Recognition of a Crp/Fnr family regulator by a nanobody

The target was a transcriptional regulator of the Crp/Fnr family from Methylorubrum, possibly a single domain of it, and the binder was a nanobody of 113 residues.

Target sequence: MVHLDPIQARPNIRLGSSGETGIGPLLLLIEPDPVVGLDLADALKGAGLRVFGPLPDAASGLTLLPHVSPDYVVIGLLQGDEAGANLIVSLRLRSIPFVAHGSPDATGGVPVDVLLYEPVLAQDVVASVLALPDGRAA

Starting nanobody: QVQLQESGGGLVQAGGSLRLSCAASGNTSILNVMGWYRQAPGKEREFVAAILRSGSAVYADSVKGRFTISRDNAKNTVYLQMNSLKPEDTAVYYCASIKYDYWGQGTQVTVSS

Computed backbone of the complex, before any changes:
Amino acid sequence: MVHLDPIQARPNIRLGSSGETGIGPLLLLIEPDPVVGLDLADALKGAGLRVFGPLPDAASGLTLLPHVSPDYVVIGLLQGDEAGANLIVSLRLRSIPFVAHGSPDATGGVPVDVLLYEPVLAQDVVASVLALPDGRAA
Amino acid sequence: QVQLQESGGGLVQAGGSLRLSCAASGNTSILNVMGWYRQAPGKEREFVAAILRSGSAVYADSVKGRFTISRDNAKNTVYLQMNSLKPEDTAVYYCASIKYDYWGQGTQVTVSS
């Protein structure tokens, strides 16, 4: 049995798109639970990501998304979150790779490539982000 | 390149107010999303608030309703008005350019109980 430990793996994030500037990849974190948000932010930073957030809601993410142009997004979704569904649509239109966590009906029926059901561990979120494709050349 | 300099920190009683300033200089035309982060002793730096050049603002949940971020684009200065301060707001506050990872030196805010 081959042991793969995605939590200890180096990020999939390519410096090629960001390496010209000399700064690491930027991740936008949307997380309504402030305790979960701080825990996730710490874990993502430990994996080599620059973290913007946690922002408390998807509406804040929608406002900032065109102006920040993150390389990755992590979204914590709440039940009945129309702004969350709208953010997912916007991310897909912009070809920004993302990980969502929450209940399946929080997506408003919008397809989500990576959706983690609660309860979720910070290490599982990190592993999922590290497995995302290199999304954007900057 | 851009330089950011914070000012306005200090010691204040719980329930009090402070206003922080962040002056940007250098090639400031590239700055759009500006923000404040804070770092308490022994903790990681955490997001506080951000503002677009247009004036649209977003806030961390822990400060929403108590803090107001604003900016004066003509002066290339961003402000953080902090009201109803609590001891847990004690931290070094940093001004940052979100997209381009420019950071100020930080200003200490201490809230005594």

Residues are numbered sequentially along each chain, not by an antibody scheme. All structures and effects on binding were computational predictions, and none was measured in an experiment.

The site joined a strand of the target, carrying R50 and F52, to a helical surface formed by S60, T63, L64, H67 and V68. In the starting complex, the nanobody's F47, A50 and I98 gathered around target F52, while its CDR1 and CDR2 met the helix. Each mutant was made from, and compared with, the best design then available, called the template.

The CDR1 substitution V33I scored far below the starting design. The valine had rested against target H67 and V68, and with isoleucine the nanobody could no longer be placed reliably. The two side chains differ by one methylene group, which suggested that there was very little spare room here.

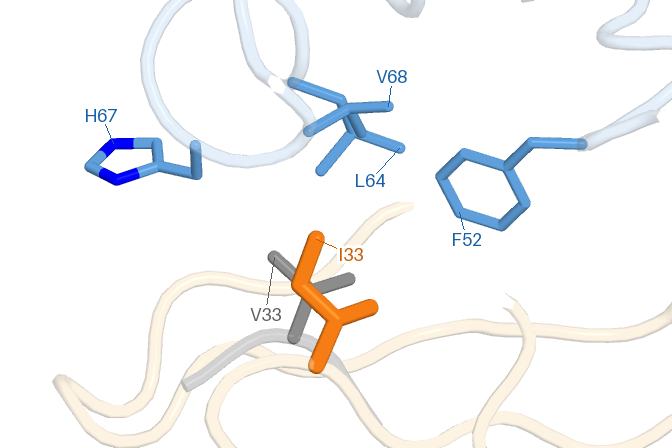
V33I beside target F52, L64, H67 and V68, with the old side chain in gray, the new one in orange and target residues in blue. These views use one predicted model apiece and draw its polar contacts as dashes; the discussion ignores those that don't recur across predictions.

With D101W, in CDR3, predicted affinity increased greatly. The aspartate had formed a salt bridge with target R50; the tryptophan lay against the same arginine and also reached target L26. The nanobody shifted, bringing its V33, D61 and K99 against target L64, P34 and V68, respectively. An indole ring can cover both an arginine and a nearby leucine, and this broader packing probably outweighed the lost charge pair. The mutant became the template.

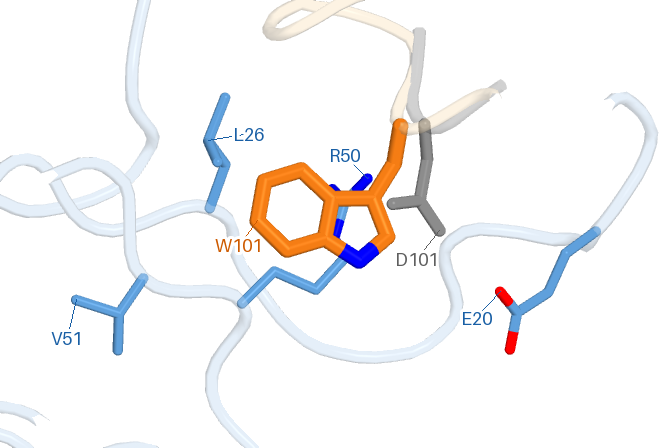
D101W with target E20, L26, R50 and V51, the old binder superimposed on the new pose.

The CDR2 mutant V58Y came out ahead in the prediction. Valine had touched target L55, S60 and L64, whereas tyrosine kept S60 and L64. Elsewhere, binder V33 parted from target L64, and binder I98 from target V68. These losses did not explain the gain, although a flat ring may have suited the helical surface better than a branched side chain. Y58 was carried forward.

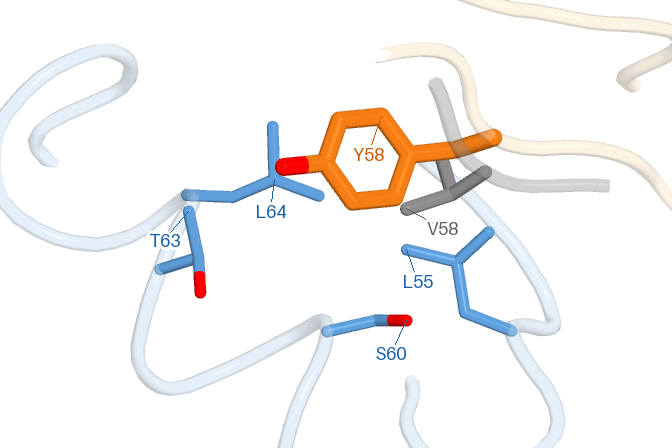
V58Y with target L55, S60, T63 and L64.

N32T, in CDR1, scored about level with the template. The asparagine had made a hydrogen bond to target H67, which the shorter threonine only grazed. That bond apparently contributed little, as often happens when water can serve as an alternative partner. The template kept N32.

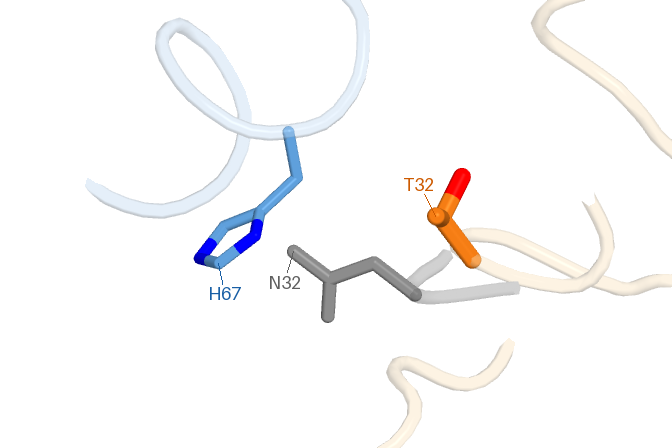
N32T next to target H67.

The combination of L52F and Y58T in CDR2 with Y100V in CDR3 was predicted to weaken binding severely. In the template, L52 had lain against target L64 and H67, Y58 against S60 and L64, and Y100 had just brushed R50. The mutant gave no dependable model of the complex. Crowding at position 52 or loss of either tyrosine ring could have been responsible, but their effects could not be separated.

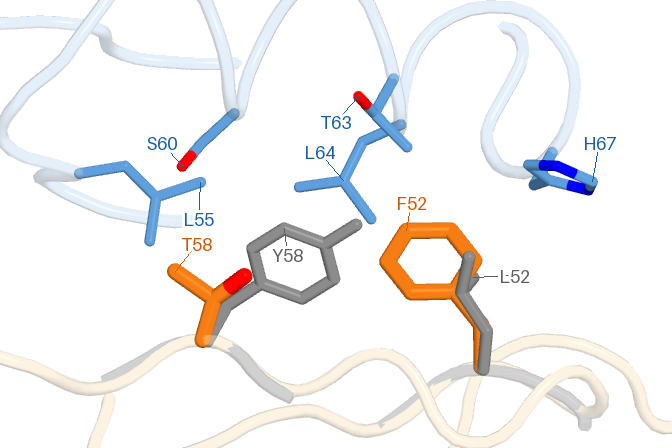
Y58T and L52F superimposed on the earlier pose, with target L55, S60, T63, L64 and H67.

V33F came out far behind in the prediction. The template's valine was lodged among target F52, H67 and V68, where strand and helix met, and the phenylalanine mutant had no well-defined binding position. Aromatic neighbors can favor an added ring, but only if it fits. Together with V33I, this result pointed to a tight limit on size.

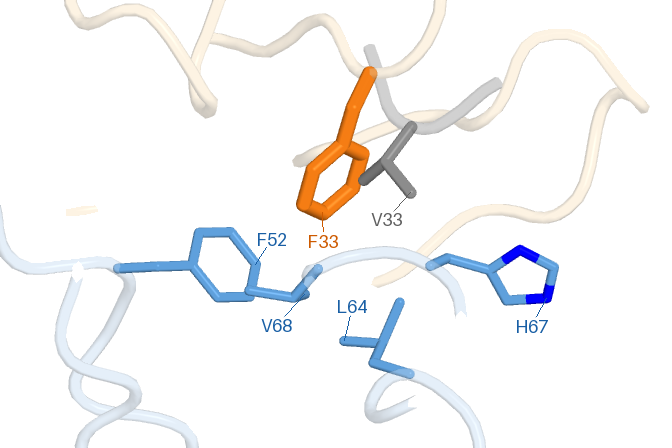
V33F among target F52, L64, H67 and V68.

Predicted affinity decreased sharply with Y100R, in CDR3. The tyrosine had made only a glancing contact with target R50, yet its replacement left the docking uncertain. So slight a contact did not account for the effect. The ring may have supported the shape of CDR3, an idea also compatible with the earlier mutant containing Y100V.

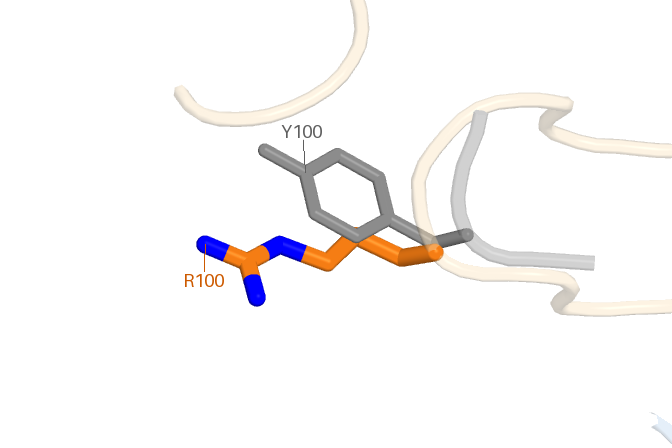
Y100R superimposed on the earlier pose, with no target residue near enough to be drawn.

A mutant carrying S29F, Y58V and W101D scored far below the template. Position 29, in CDR1, made no lasting contact as either serine or phenylalanine, and V58 still met target S60 and L64. D101 recovered the salt bridge to target R50 and touched I23, but left L26. As the nanobody shifted, its E44 met target D42 and its K64 paired with target D57, while its N32, D61 and K99 lost their partners. Two favorable substitutions had been reversed at once, which was the likeliest explanation, and the added salt bridges did not compensate.

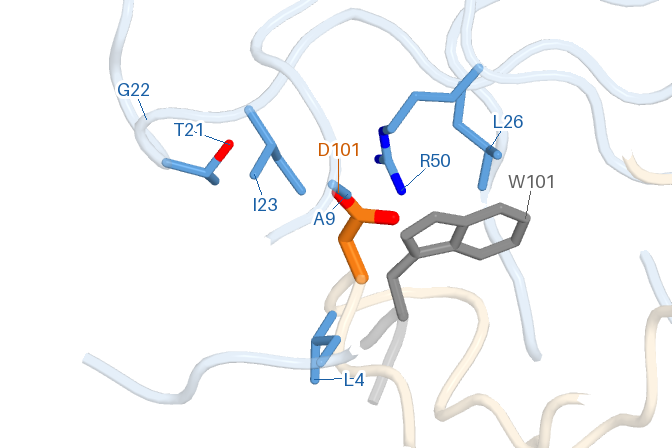
W101D with surrounding target residues, including I23, L26 and R50.

A50V, in CDR2, was predicted to weaken binding greatly. Both alanine and valine pressed against target F52, and the mutant even added contacts, from binder Y58 to target T63 and from binder I98 to target V68. The contacts therefore gave no clear reason for the decline. Possibly the branched valine disturbed a close fit around the F52 ring that a single methyl group had allowed.

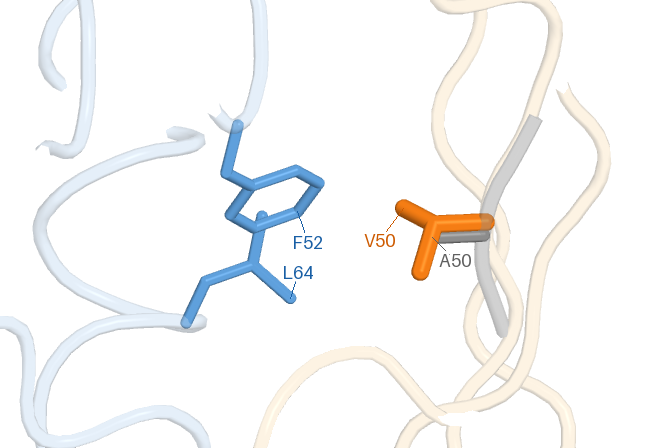
A50V beside target F52 and L64.

Together, Y58H, K99V and Y102L scored above the template. In CDR2, histidine preserved the tyrosine's packing against target S60 and L64, added T63, and formed a hydrogen bond to S60. In CDR3, V99 met target V68 as the lysine had, now without a charge, and position 102 remained out of steady contact. Framework K64 gained a salt bridge to target D57. A small polar ring seemed well matched to a patch of serine, threonine and leucine, but the gain could not be assigned to any one substitution. All three entered the template.

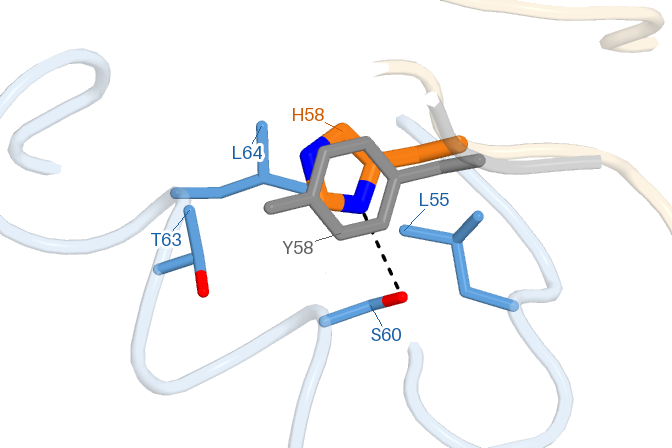
Y58H with target L55, S60, T63 and L64.

H58L came out far behind this new template in the prediction. Leucine retained target S60 and L64 and reached L55, but gave up the hydrogen bond and the contact with T63. Binder L52 also lost touch with target L64. A purely hydrocarbon side chain appeared to be a poor partner for the hydroxyl-bearing part of the helix.

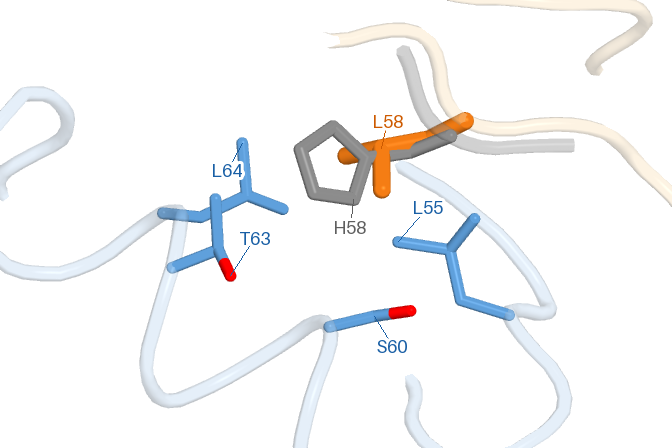
H58L with target L55, S60, T63 and L64.

With H58V, predicted affinity also decreased, though less steeply. Valine made the same contacts as leucine, the nanobody shifted, and binder L52 again separated from target L64. The contacts did not show why valine was the milder change. It had now scored below both tyrosine and histidine, suggesting that a ring with a polar group mattered more here than reaching target L55.

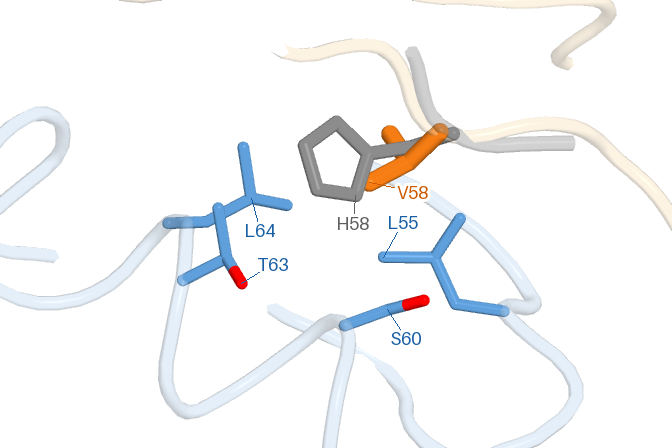
H58V with target L55, S60, T63 and L64.

The CDR1 mutant N32Y scored far below the template. By this stage the asparagine only skimmed target H67, but tyrosine in its place yielded no trustworthy complex. Since threonine had been tolerated earlier, the bulk of the ring was a more plausible cause than the loss of the amide.

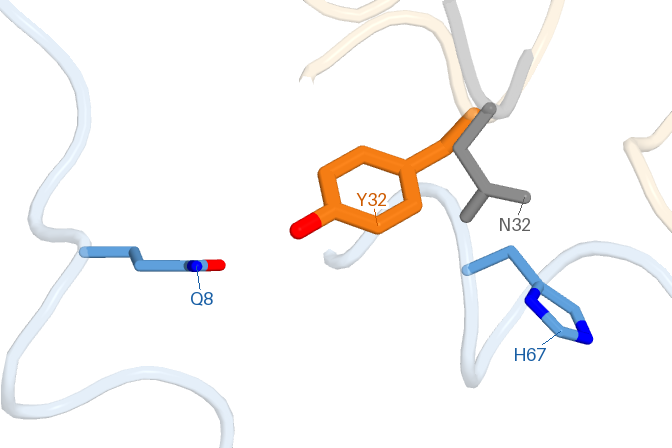
N32Y superimposed on the earlier pose, with target Q8 and H67.

S56Y, in CDR2, brought a large decrease in predicted affinity. The serine had sat at the margin of the interface, in faint contact with target T63, and the mutant could not be positioned with any certainty. The tyrosine may have crowded the helix or altered the CDR2 turn; a light contact did not necessarily mean that there was space to fill.

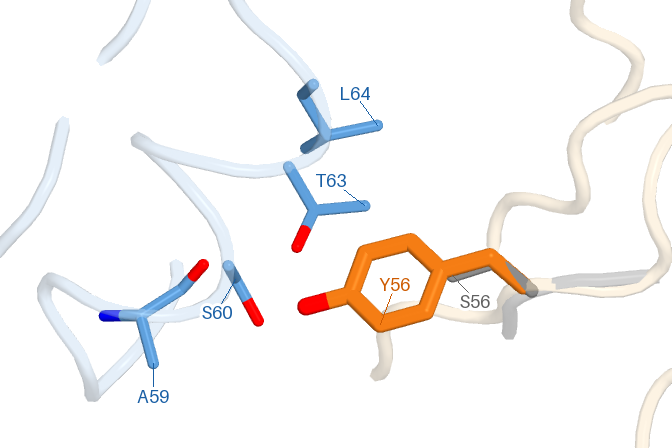
S56Y superimposed on the earlier pose, with target A59, S60, T63 and L64.

L102I left predicted affinity essentially unchanged. Neither isomer at this CDR3 position engaged the target consistently, so moving the branch point presumably made little difference to the interface. The leucine was retained.

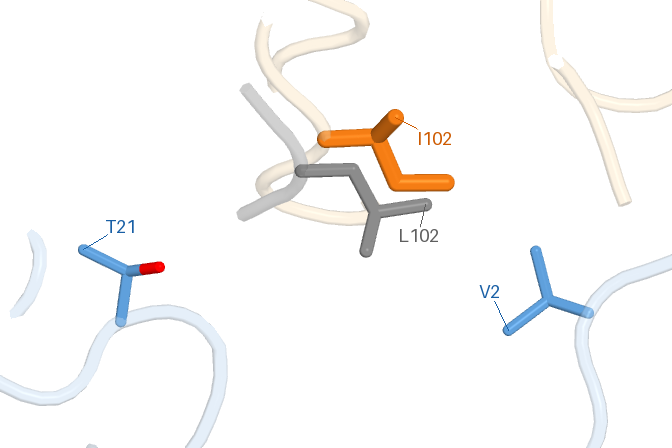
L102I with target V2 and T21.

The CDR1 substitution S29G came out roughly even with the template. Like serine, glycine had no persistent contact with the target. Any extra backbone flexibility brought no evident benefit or cost, and S29 stayed.

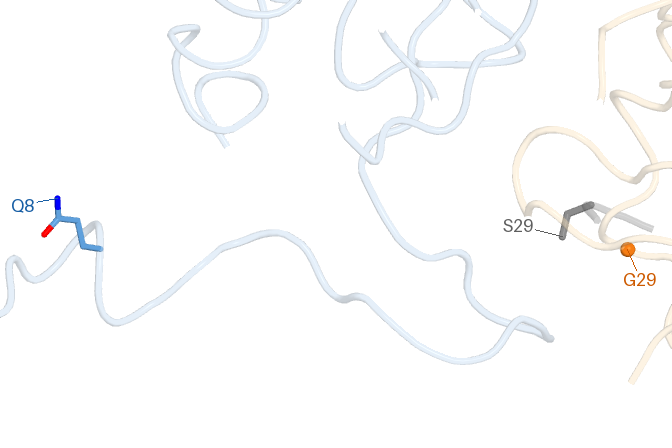
S29G with target Q8.

V33Y, L52Y and L102F, one in each CDR, were jointly predicted to weaken binding by a wide margin. V33 had fitted against target F52, H67 and V68, and L52 against L64 and H67, while L102 had lain outside the steady interface. No reliable arrangement emerged for the mutant. The earlier results at position 33 made that tyrosine a likely cause, although the other two rings could have contributed.

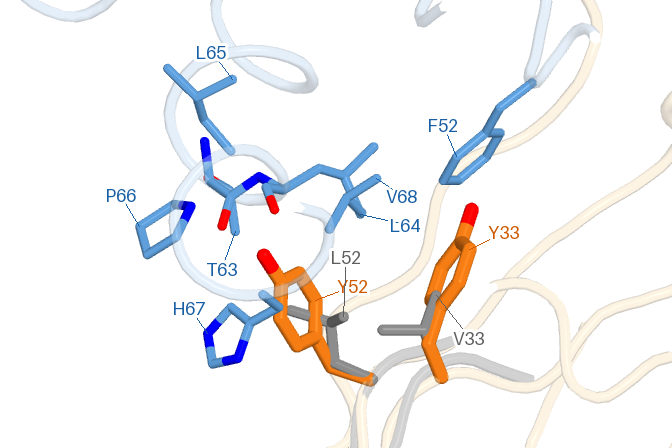
L52Y and V33Y superimposed on the earlier pose, with target residues including F52, L64, H67 and V68.

The best design overall carried V58H, K99V, D101W and Y102L relative to the starting nanobody. It scored far above that design, and its interface was modelled with confidence.

Final nanobody: QVQLQESGGGLVQAGGSLRLSCAASGNTSILNVMGWYRQAPGKEREFVAAILRSGSAHYADSVKGRFTISRDNAKNTVYLQMNSLKPEDTAVYYCASIVYWLWGQGTQVTVSS

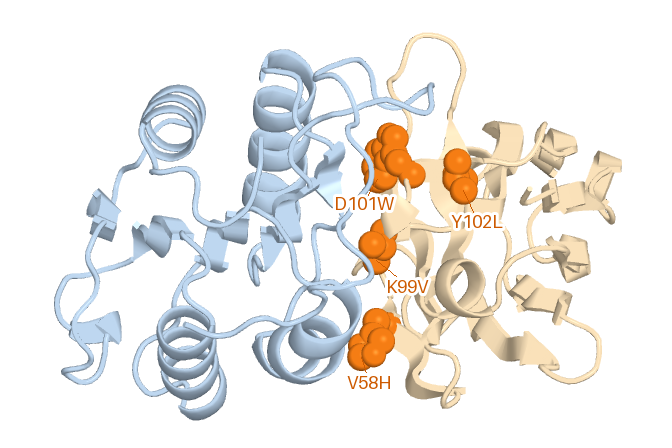
The whole final complex, with the target in pale blue, the binder in pale orange and the side chains that differ from the start as orange spheres.

The predictions favored a binder with a closely fitted nonpolar center. Its V33, F47, A50 and I98 surrounded target F52, while L52 and V99 extended the packing over target L64, H67 and V68. The framework added polar contacts: hydrogen bonds involving backbone atoms joined binder Y37 to target V51 and binder R45 to target K45, and binder K64 paired with target D57. On the strand side, position 101 did best with a large aromatic side chain across target L26 and R50, the clearest gain from a single substitution. On the helix side, position 58 favored a polar ring, and in the best design histidine there formed a hydrogen bond to target S60.

The predictions disfavored enlarging the binder's V33 or A50, placing tyrosine at positions 32 or 56, using an aliphatic residue at 58, exchanging Y100 for arginine, and relying on a salt bridge at 101. Aromatic residues at 52 appeared only in unfavorable combinations, leaving leucine the safer choice, whereas positions 29 and 102 tolerated conservative changes. In these models the target rewarded rings at two particular points on the flanks of the site, provided that the small side chains at its center stayed small.